A phenylalanine on a helix, flanked by glutamates, marked the centre of the site on this target, a thermonuclease family protein from Bacillaceae. Facing it was a minibinder of 90 residues.

Target sequence: MNININTMEDLLYWYSAHVDRIIDGDTVVFSDLDLGFELVFKNKHGRLLGINAPELHAKDEETRFKANVSKEYLASRLTGQDVIIHSKEVDDFGRILCDVYLKEEYINQTILAEGYAVVFEPK

Starting binder: GKITKKEVKKLVKKVSKGLKTLDEKIAVYMVEEIFFMAVDRNGNLSISFKEIMKKIPKFLKMFNKEQQKEIKKKTLKLIEKVLKEYEKLQ

The two are predicted to dock like this:
């Protein structure tokens, strides 16, 4: 997938970030989030748009196992990596709602395709 | 009980020190879930081979055939190591 930038507005929503760790299969901690202009946010939580991972603390053993697998998969791809994120909003918990790209790979789509998360449909 | 799920996690973590690959880490979580079942039933890590072999296929269905083979192998080895370490604590 190629990122296509046609306007100045397109540039305002793309950020470089460094991934520190994975909370669960849809939540990432960025140690550095580069806003440009020598502004860097530290330790911001990102929530992968459009997907929902199984709950880590589910009572059901199968769901809990799938949740840990999902988390480890995302960690195997992103921990310690530099990523590009696309984000236009923050949720009620202060998490950056984002599409995450590792090089040219759209990770939100990859985790769905691999079966480690399901589509999240708002409402 | 004699051992809690939290103590199972600590024991498994001790035995799995140095495991790095995705398949190895998946095996760790599978072993945890298998022993959580034993703890729920008995309060200890007593579990038969038959019970283990019933549980493993249920978890493996989400993986492709190549992963299933490797994860199963690593899971069985790790179960054996955990039981040996648990025996030392008895």
């Amino acid at each position: 997938m190629n990122i296509n930038i046609n306007t100045m507005e397109d540039l305002l929503y793309w950020y470089s970030a460094h991934v520190d760790r994975i909370i669960d299969g849809d939540t990432v901690v960025f140690s550095d989030l580069d806003l440009g202009f020598e502004l860097v946010f530290k330790n911001k939580h990102g929530r992968l748009l459009g997907i929902n991972a199984p709950e880590l603390h589910a009572k059901d053993e199968e769901t809990r196992f799938k949740a840990n697998v999902s988390k480890e998969y995302l960690a195997s791809r992103l921990t310690g990596q530099d990523v590009i994120i696309h984000s236009k909003e923050v949720d009620d918990f202060g998490r950056i709602l984002c599409d995450v790209y590792l090089k040219e790979e759209y990770i939100n789509q990859t985790i769905l395709a691999e079966g480690y998360a399901v589509v999240f449909e708002p409402k | 009980g004699k051992i809690t799920k939290k103590e199972v996690k600590k024991l498994v973590k001790k035995v799995s020190k140095g495991l790095k690959t995705l398949d190895e880490k998946i095996a760790v979580y599978m072993v945890e879930e298998i022993f959580f079942m034993a703890v729920d039933r008995n309060g200890n890590l007593s579990i038969s081979f038959k019970e283990i072999m019933k549980k493993i296929p249920k978890f493996l269905k989400m993986f492709n055939k190549e992963q299933q083979k490797e994860i199963k192998k690593k899971t069985l080895k790790l179960i054996e190591k955990v039981l040996k370490e648990y025996e030392k604590l008895q």

All structures and binding effects described here came from computation, not measurement.

That phenylalanine, target F65, lay against binder residues I26, Y29, M30, F59, M62 and F63. Each step made replacements in the template, the best binder up to that point.

## Step 1: position 29

Y to A at position 29 was predicted to be unfavorable. The tyrosine, on the binder's second helix, had rested against target F65, N68 and E72 and hydrogen-bonded to E72. Alanine lacked both ring and hydroxyl, but the variant could not be placed reliably, leaving the cause uncertain.

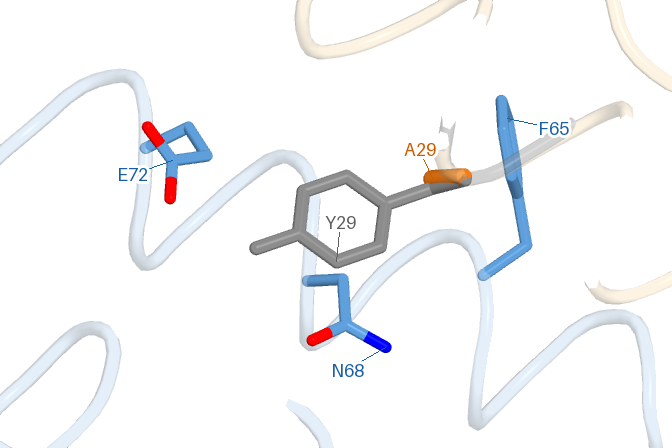
Y to A at position 29, overlaid on the template's pose, with the old side chain gray, the new one orange and target F65, N68 and E72 blue. Only one of the repeated predictions is pictured each time, with dashes for its possible hydrogen bonds; a bond that most other predictions lack is treated as absent in the text.

## Step 2: position 58

Introducing K to R at position 58 was expected to weaken binding. The lysine, on the third helix, had only grazed target E61 and E62. Arginine preserved the charge, yet no dependable pose emerged, and the contacts offered no explanation.

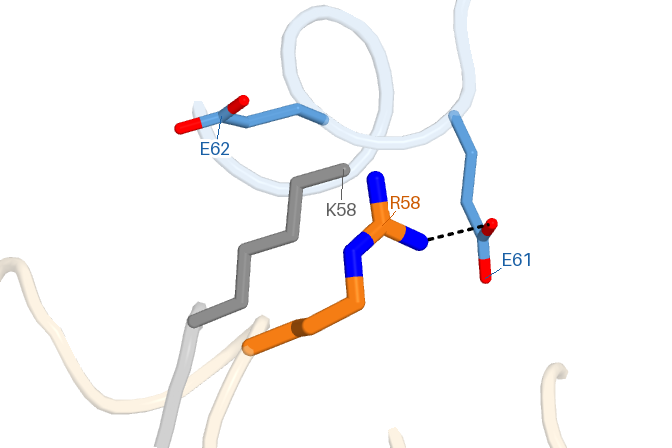
K to R at position 58, near target E61 and E62.

## Step 3: position 55

K to Q at position 55 greatly improved predicted binding. The lysine, on the third helix, had formed a salt bridge with target E61, whereas glutamine made no lasting contact. An exposed ion pair may barely repay the cost of shedding water, though the contacts alone did not explain the gain. This variant became the template.

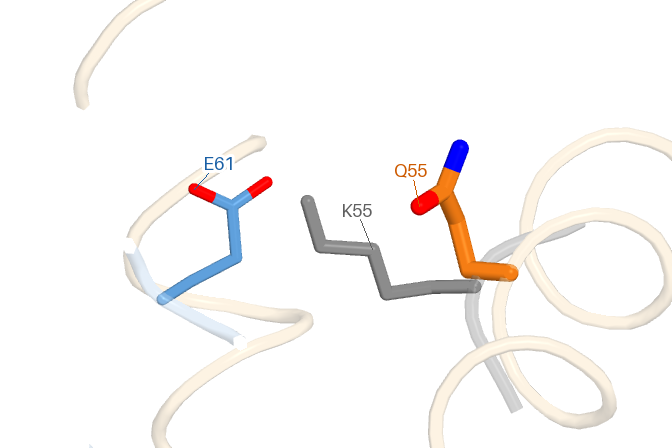
K to Q at position 55, near target E61.

## Step 4: positions 25, 58, 63 and 67

With K to S at position 25, K to R at 58, F to V at 63 and Q to N at 67, modelled binding was far weaker than in the template. Binder K25 had paired with target E72, and binder F63 had covered target F65 and V69. Losing that charge and ring may have mattered, but the variant had no reliable pose and no replacement could be singled out.

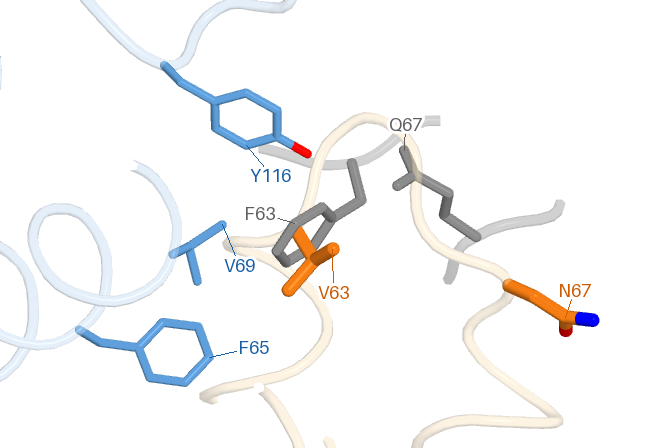
F to V at position 63 and Q to N at 67, with target F65, V69 and Y116.

## Step 5: positions 22, 30, 58 and 59

Together, L to M at position 22, M to F at 30, K to P at 58 and F to I at 59 were predicted to be highly unfavorable. Binder M30 and F59 had both touched target F65. Reshaping them may have spoiled the fit, and proline may have disrupted the third helix, although the variant's placement was uncertain.

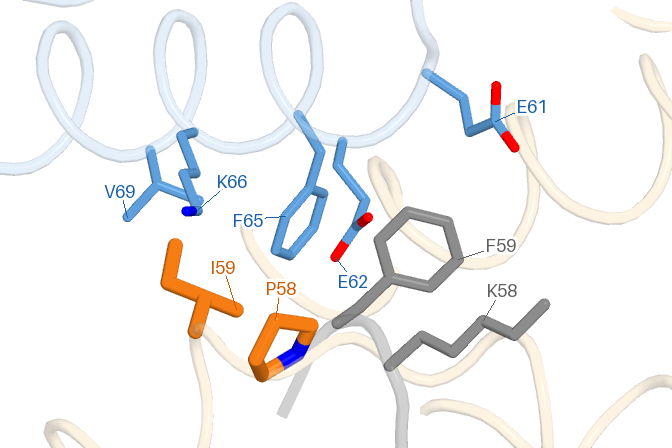
F to I at position 59 and K to P at 58, overlaid on the template's pose near target E61, E62 and F65.

## Step 6: positions 25, 30, 59 and 63

Introducing K to Q at position 25, M to Q at 30, F to V at 59 and F to L at 63 was expected to weaken binding greatly. No convincing complex formed in the model. Three binder side chains around target F65 became smaller or more polar, and the charge facing target E72 disappeared, a plausible combined cause.

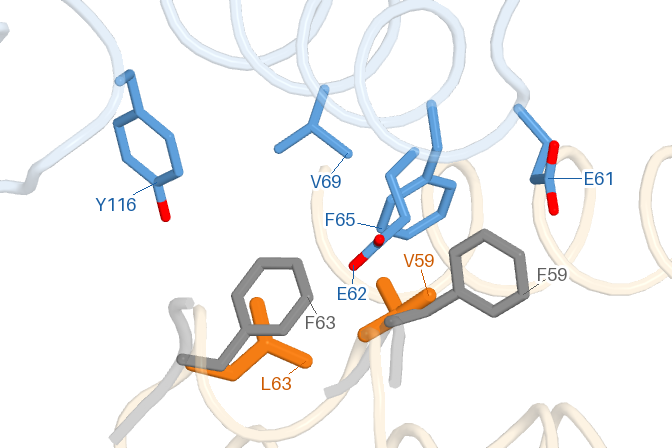
F to V at position 59 and F to L at 63, overlaid on the template's pose near target E61, E62, F65 and V69.

## Step 7: position 67

Q to K at position 67 improved predicted binding. Both residues, on the fourth helix, merely brushed target Y116, so direct contacts did not explain the result. Extra positive charge may have suited the acidic site. The replacement was carried forward.

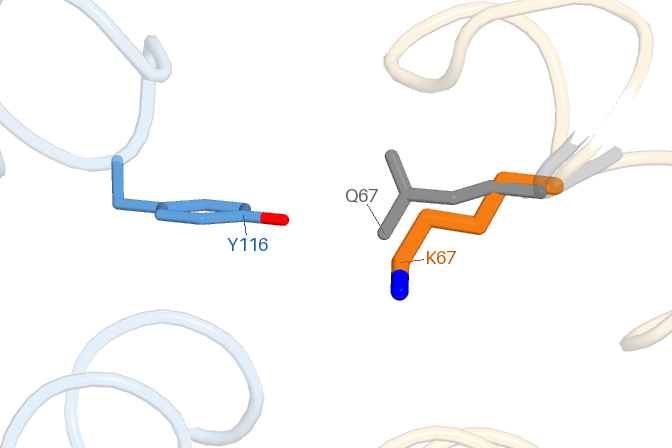
Q to K at position 67, near target Y116.

## Step 8: positions 29, 59, 61 and 62

With Y to L at position 29, F to L at 59, K to N at 61 and M to Q at 62, the modelled association was far weaker. Binder L29 lost the hydrogen bond to target E72, and L59 kept only target F65. Binder N61 traded a salt bridge with target E62 for hydrogen bonds to E62 and K66. Where binder M62 had spanned target F65, K66, V69 and Y116, glutamine reached only K66. Binder I26 also left target F65, suggesting a general erosion of nonpolar packing.

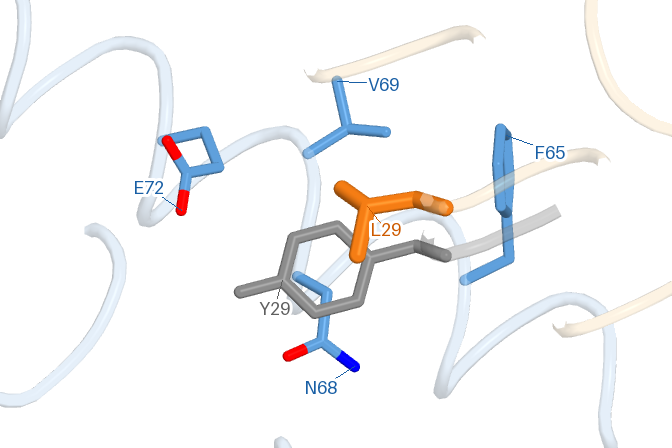
Y to L at position 29, with target F65, N68, V69 and E72.

## Step 9: position 29

Y to A at position 29, made in the current template, had essentially no predicted effect. Alanine still touched target F65, although the contacts with target N68 and E72 vanished, as did the salt bridge from binder K25. The contrast with step 1 suggested that the tyrosine's value depended on the rest of the binder. The template stayed unchanged.

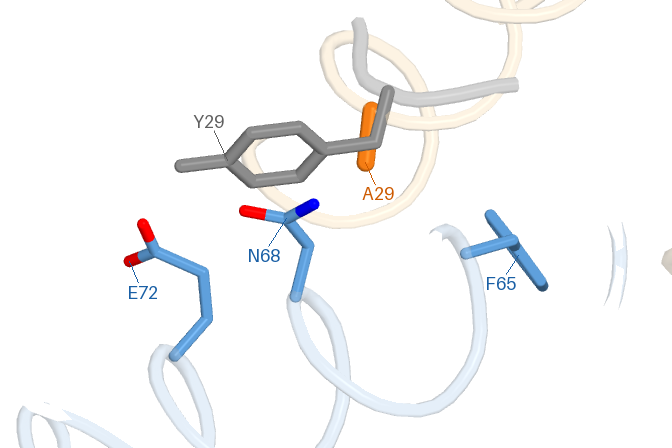
Y to A at position 29, with target F65, N68 and E72.

## Step 10: position 44

Introducing N to D at position 44 was expected to leave binding about the same. This loop position made no sustained target contact in either form, presumably why the charge was tolerated. The replacement was not kept.

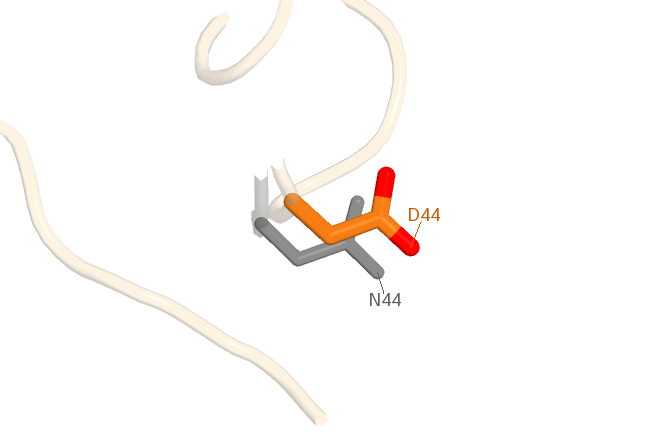
N to D at position 44, with no target residue close enough to draw.

## Step 11: positions 22, 25, 36 and 61

L to Y at position 22, K to R at 25, F to N at 36 and K to S at 61 together reduced predicted binding. Binder Y22 preserved the packing against target E72 and Y73, and binder N36 gained a hydrogen bond to target E61. However, R25 met target E72 without a salt bridge, and S61 gave up the bridge to target E62. These losses may have outweighed the gains.

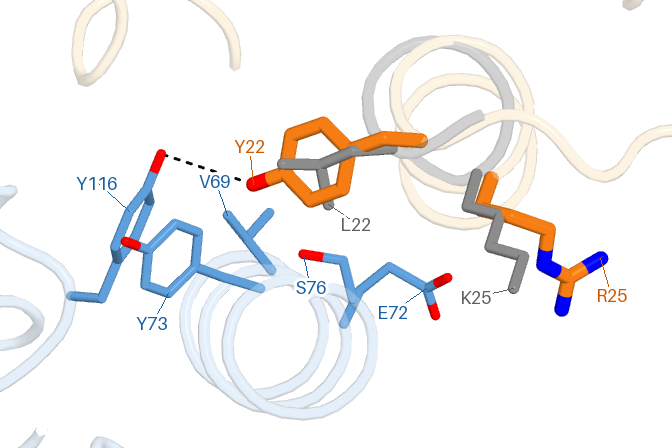
L to Y at position 22 and K to R at 25, with target V69, E72, Y73 and S76.

## Step 12: position 58

With K to R at position 58, modelled binding was about as strong as in the template. Lysine had skimmed target E62, while arginine formed a salt bridge with target E61. The new ion pair brought no evident benefit, and the template kept its lysine.

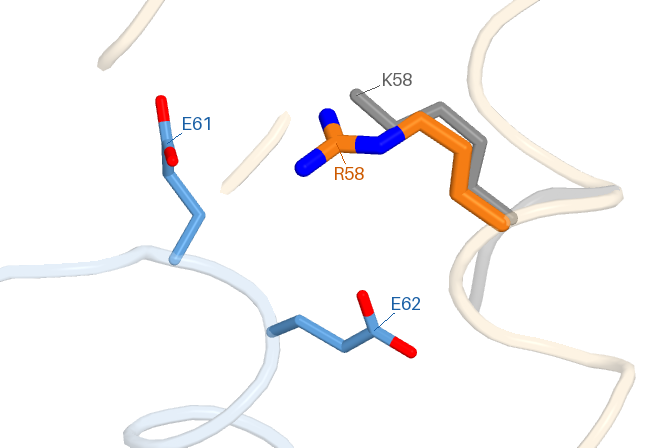
K to R at position 58, beside target E61 and E62.

## Step 13: position 26

I to L at position 26 was predicted to be highly unfavorable. Both isomers, on the second helix, lay against target F65 and V69. Elsewhere, however, binder L22 lost target Y73, binder M62 lost target F65, and binder K61 lost its bridge to target E62. Moving the side chain's branch point apparently altered how the whole binder sat.

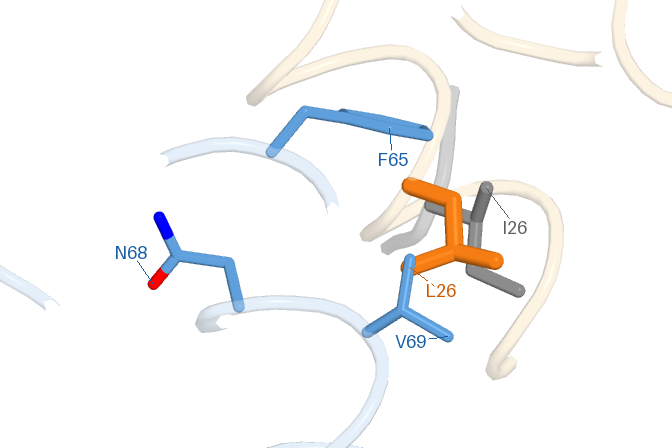
I to L at position 26, with target F65, N68 and V69.

## Step 14: positions 22, 30, 61 and 63

Introducing L to R at position 22, M to I at 30, K to G at 61 and F to M at 63 was expected to make binding much weaker. Three nonpolar contact residues changed, and glycine, a poor helix former, removed a charged partner of target E62. Without a trustworthy pose, their contributions remained unclear.

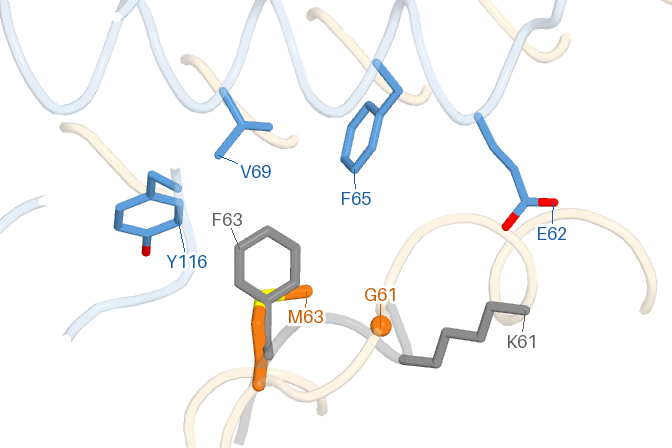
F to M at position 63 and K to G at 61, overlaid on the template's pose near target E62, F65, V69 and Y116.

## Step 15: position 33

E to D at position 33 sharply reduced predicted binding. From the second helix, glutamate had touched target E61 and formed a salt bridge with target R64. Aspartate, one methylene shorter, seemingly could not span that gap. Binder F59 and K61 also lost their contacts with target glutamates, and binder D40 came near the like charge of target E61.

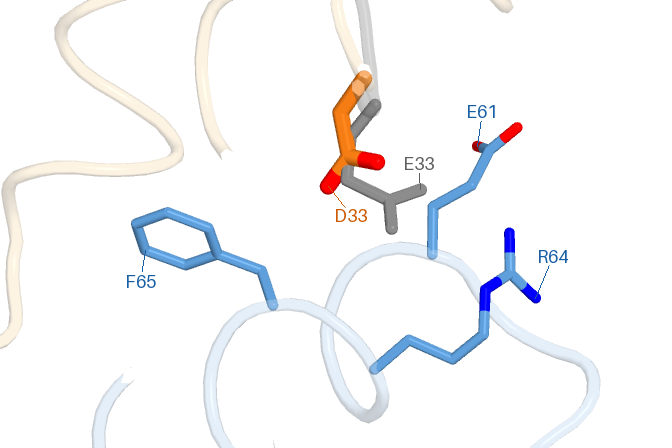
E to D at position 33, with target E61, R64 and F65.

## Step 16: positions 25, 26, 29 and 59

With K to E at position 25, I to K at 26, Y to L at 29 and F to N at 59, computed binding was far weaker than in the template. The variant found no secure placement. In the old arrangement, an acid would have faced target E72, and charged or polar groups would have met target F65, both likely mismatches.

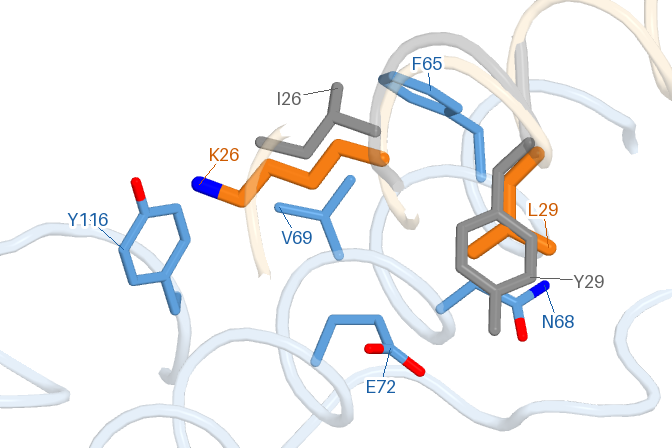
Y to L at position 29 and I to K at 26, overlaid on the template's pose near target F65, N68, V69 and E72.

## Step 17: positions 25, 29, 53 and 58

Together, K to R at position 25, Y to A at 29, M to Q at 53 and K to R at 58 were predicted to be favorable. Binder R25 maintained the salt bridge to target E72, A29 touched target F65, and Q53 made no stable contact. Binder R58 now lay against target E62 and paired with its charge, while binder E33 added packing against target R64. A better seated set of ion pairs may have helped, but no single replacement could be credited. All four entered the template.

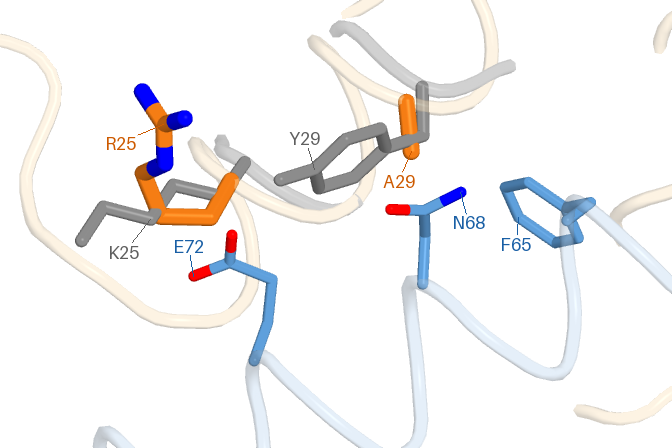
Y to A at position 29 and K to R at 25, with target F65, N68 and E72.

## Step 18: position 25

Introducing R to N at position 25 was expected to weaken binding greatly. The short, neutral asparagine still touched target E72 but could not form the salt bridge, which suggested that charge and reach mattered here. Arginine was retained.

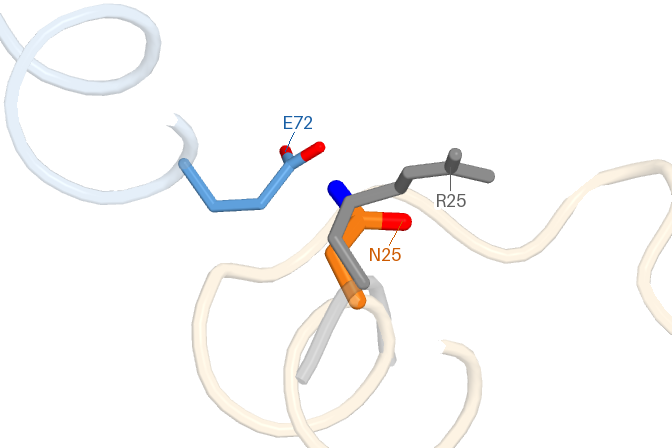
R to N at position 25, beside target E72.

## What the predictions favored

The best design came from step 17 and was predicted to bind far better than the start, with a confidently modelled interface. It carried R25, A29, Q53, Q55, R58 and K67.

Final binder: GKITKKEVKKLVKKVSKGLKTLDERIAVAMVEEIFFMAVDRNGNLSISFKEIQKQIPRFLKMFNKEKQKEIKKKTLKLIEKVLKEYEKLQ

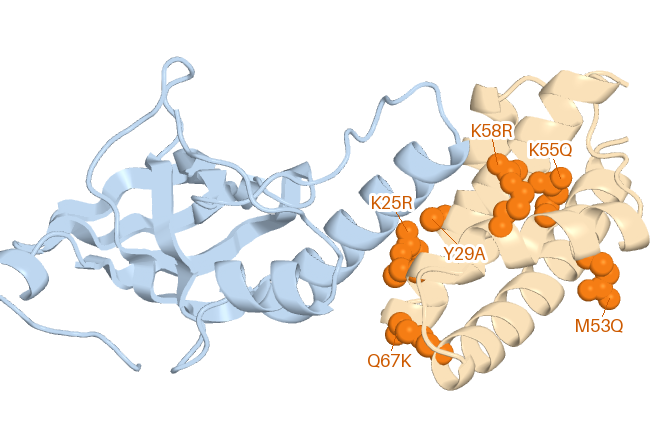
The final complex, with the target pale blue, the binder pale orange and side chains that differ from the start as orange spheres.

The predictions favored a nonpolar cradle for target F65 and V69, built from binder I26, M30, F59, M62 and F63, with binder L22 against target Y73. Shape mattered at position 26, where even leucine fared badly; the others were changed only in combination. Alanine sufficed at position 29 in the later templates.

Around this core, the models preferred long, complementary charged side chains: binder R25 or K25 for target E72, binder E33 for target R64, and binder R58 and K61 for target E62. They also preferred lysine at binder position 67 and glutamine at 55, so not every salt bridge was worth keeping. They argued against shortening the acid at 33, neutralizing position 25, and combining smaller or more polar replacements around the target's phenylalanine.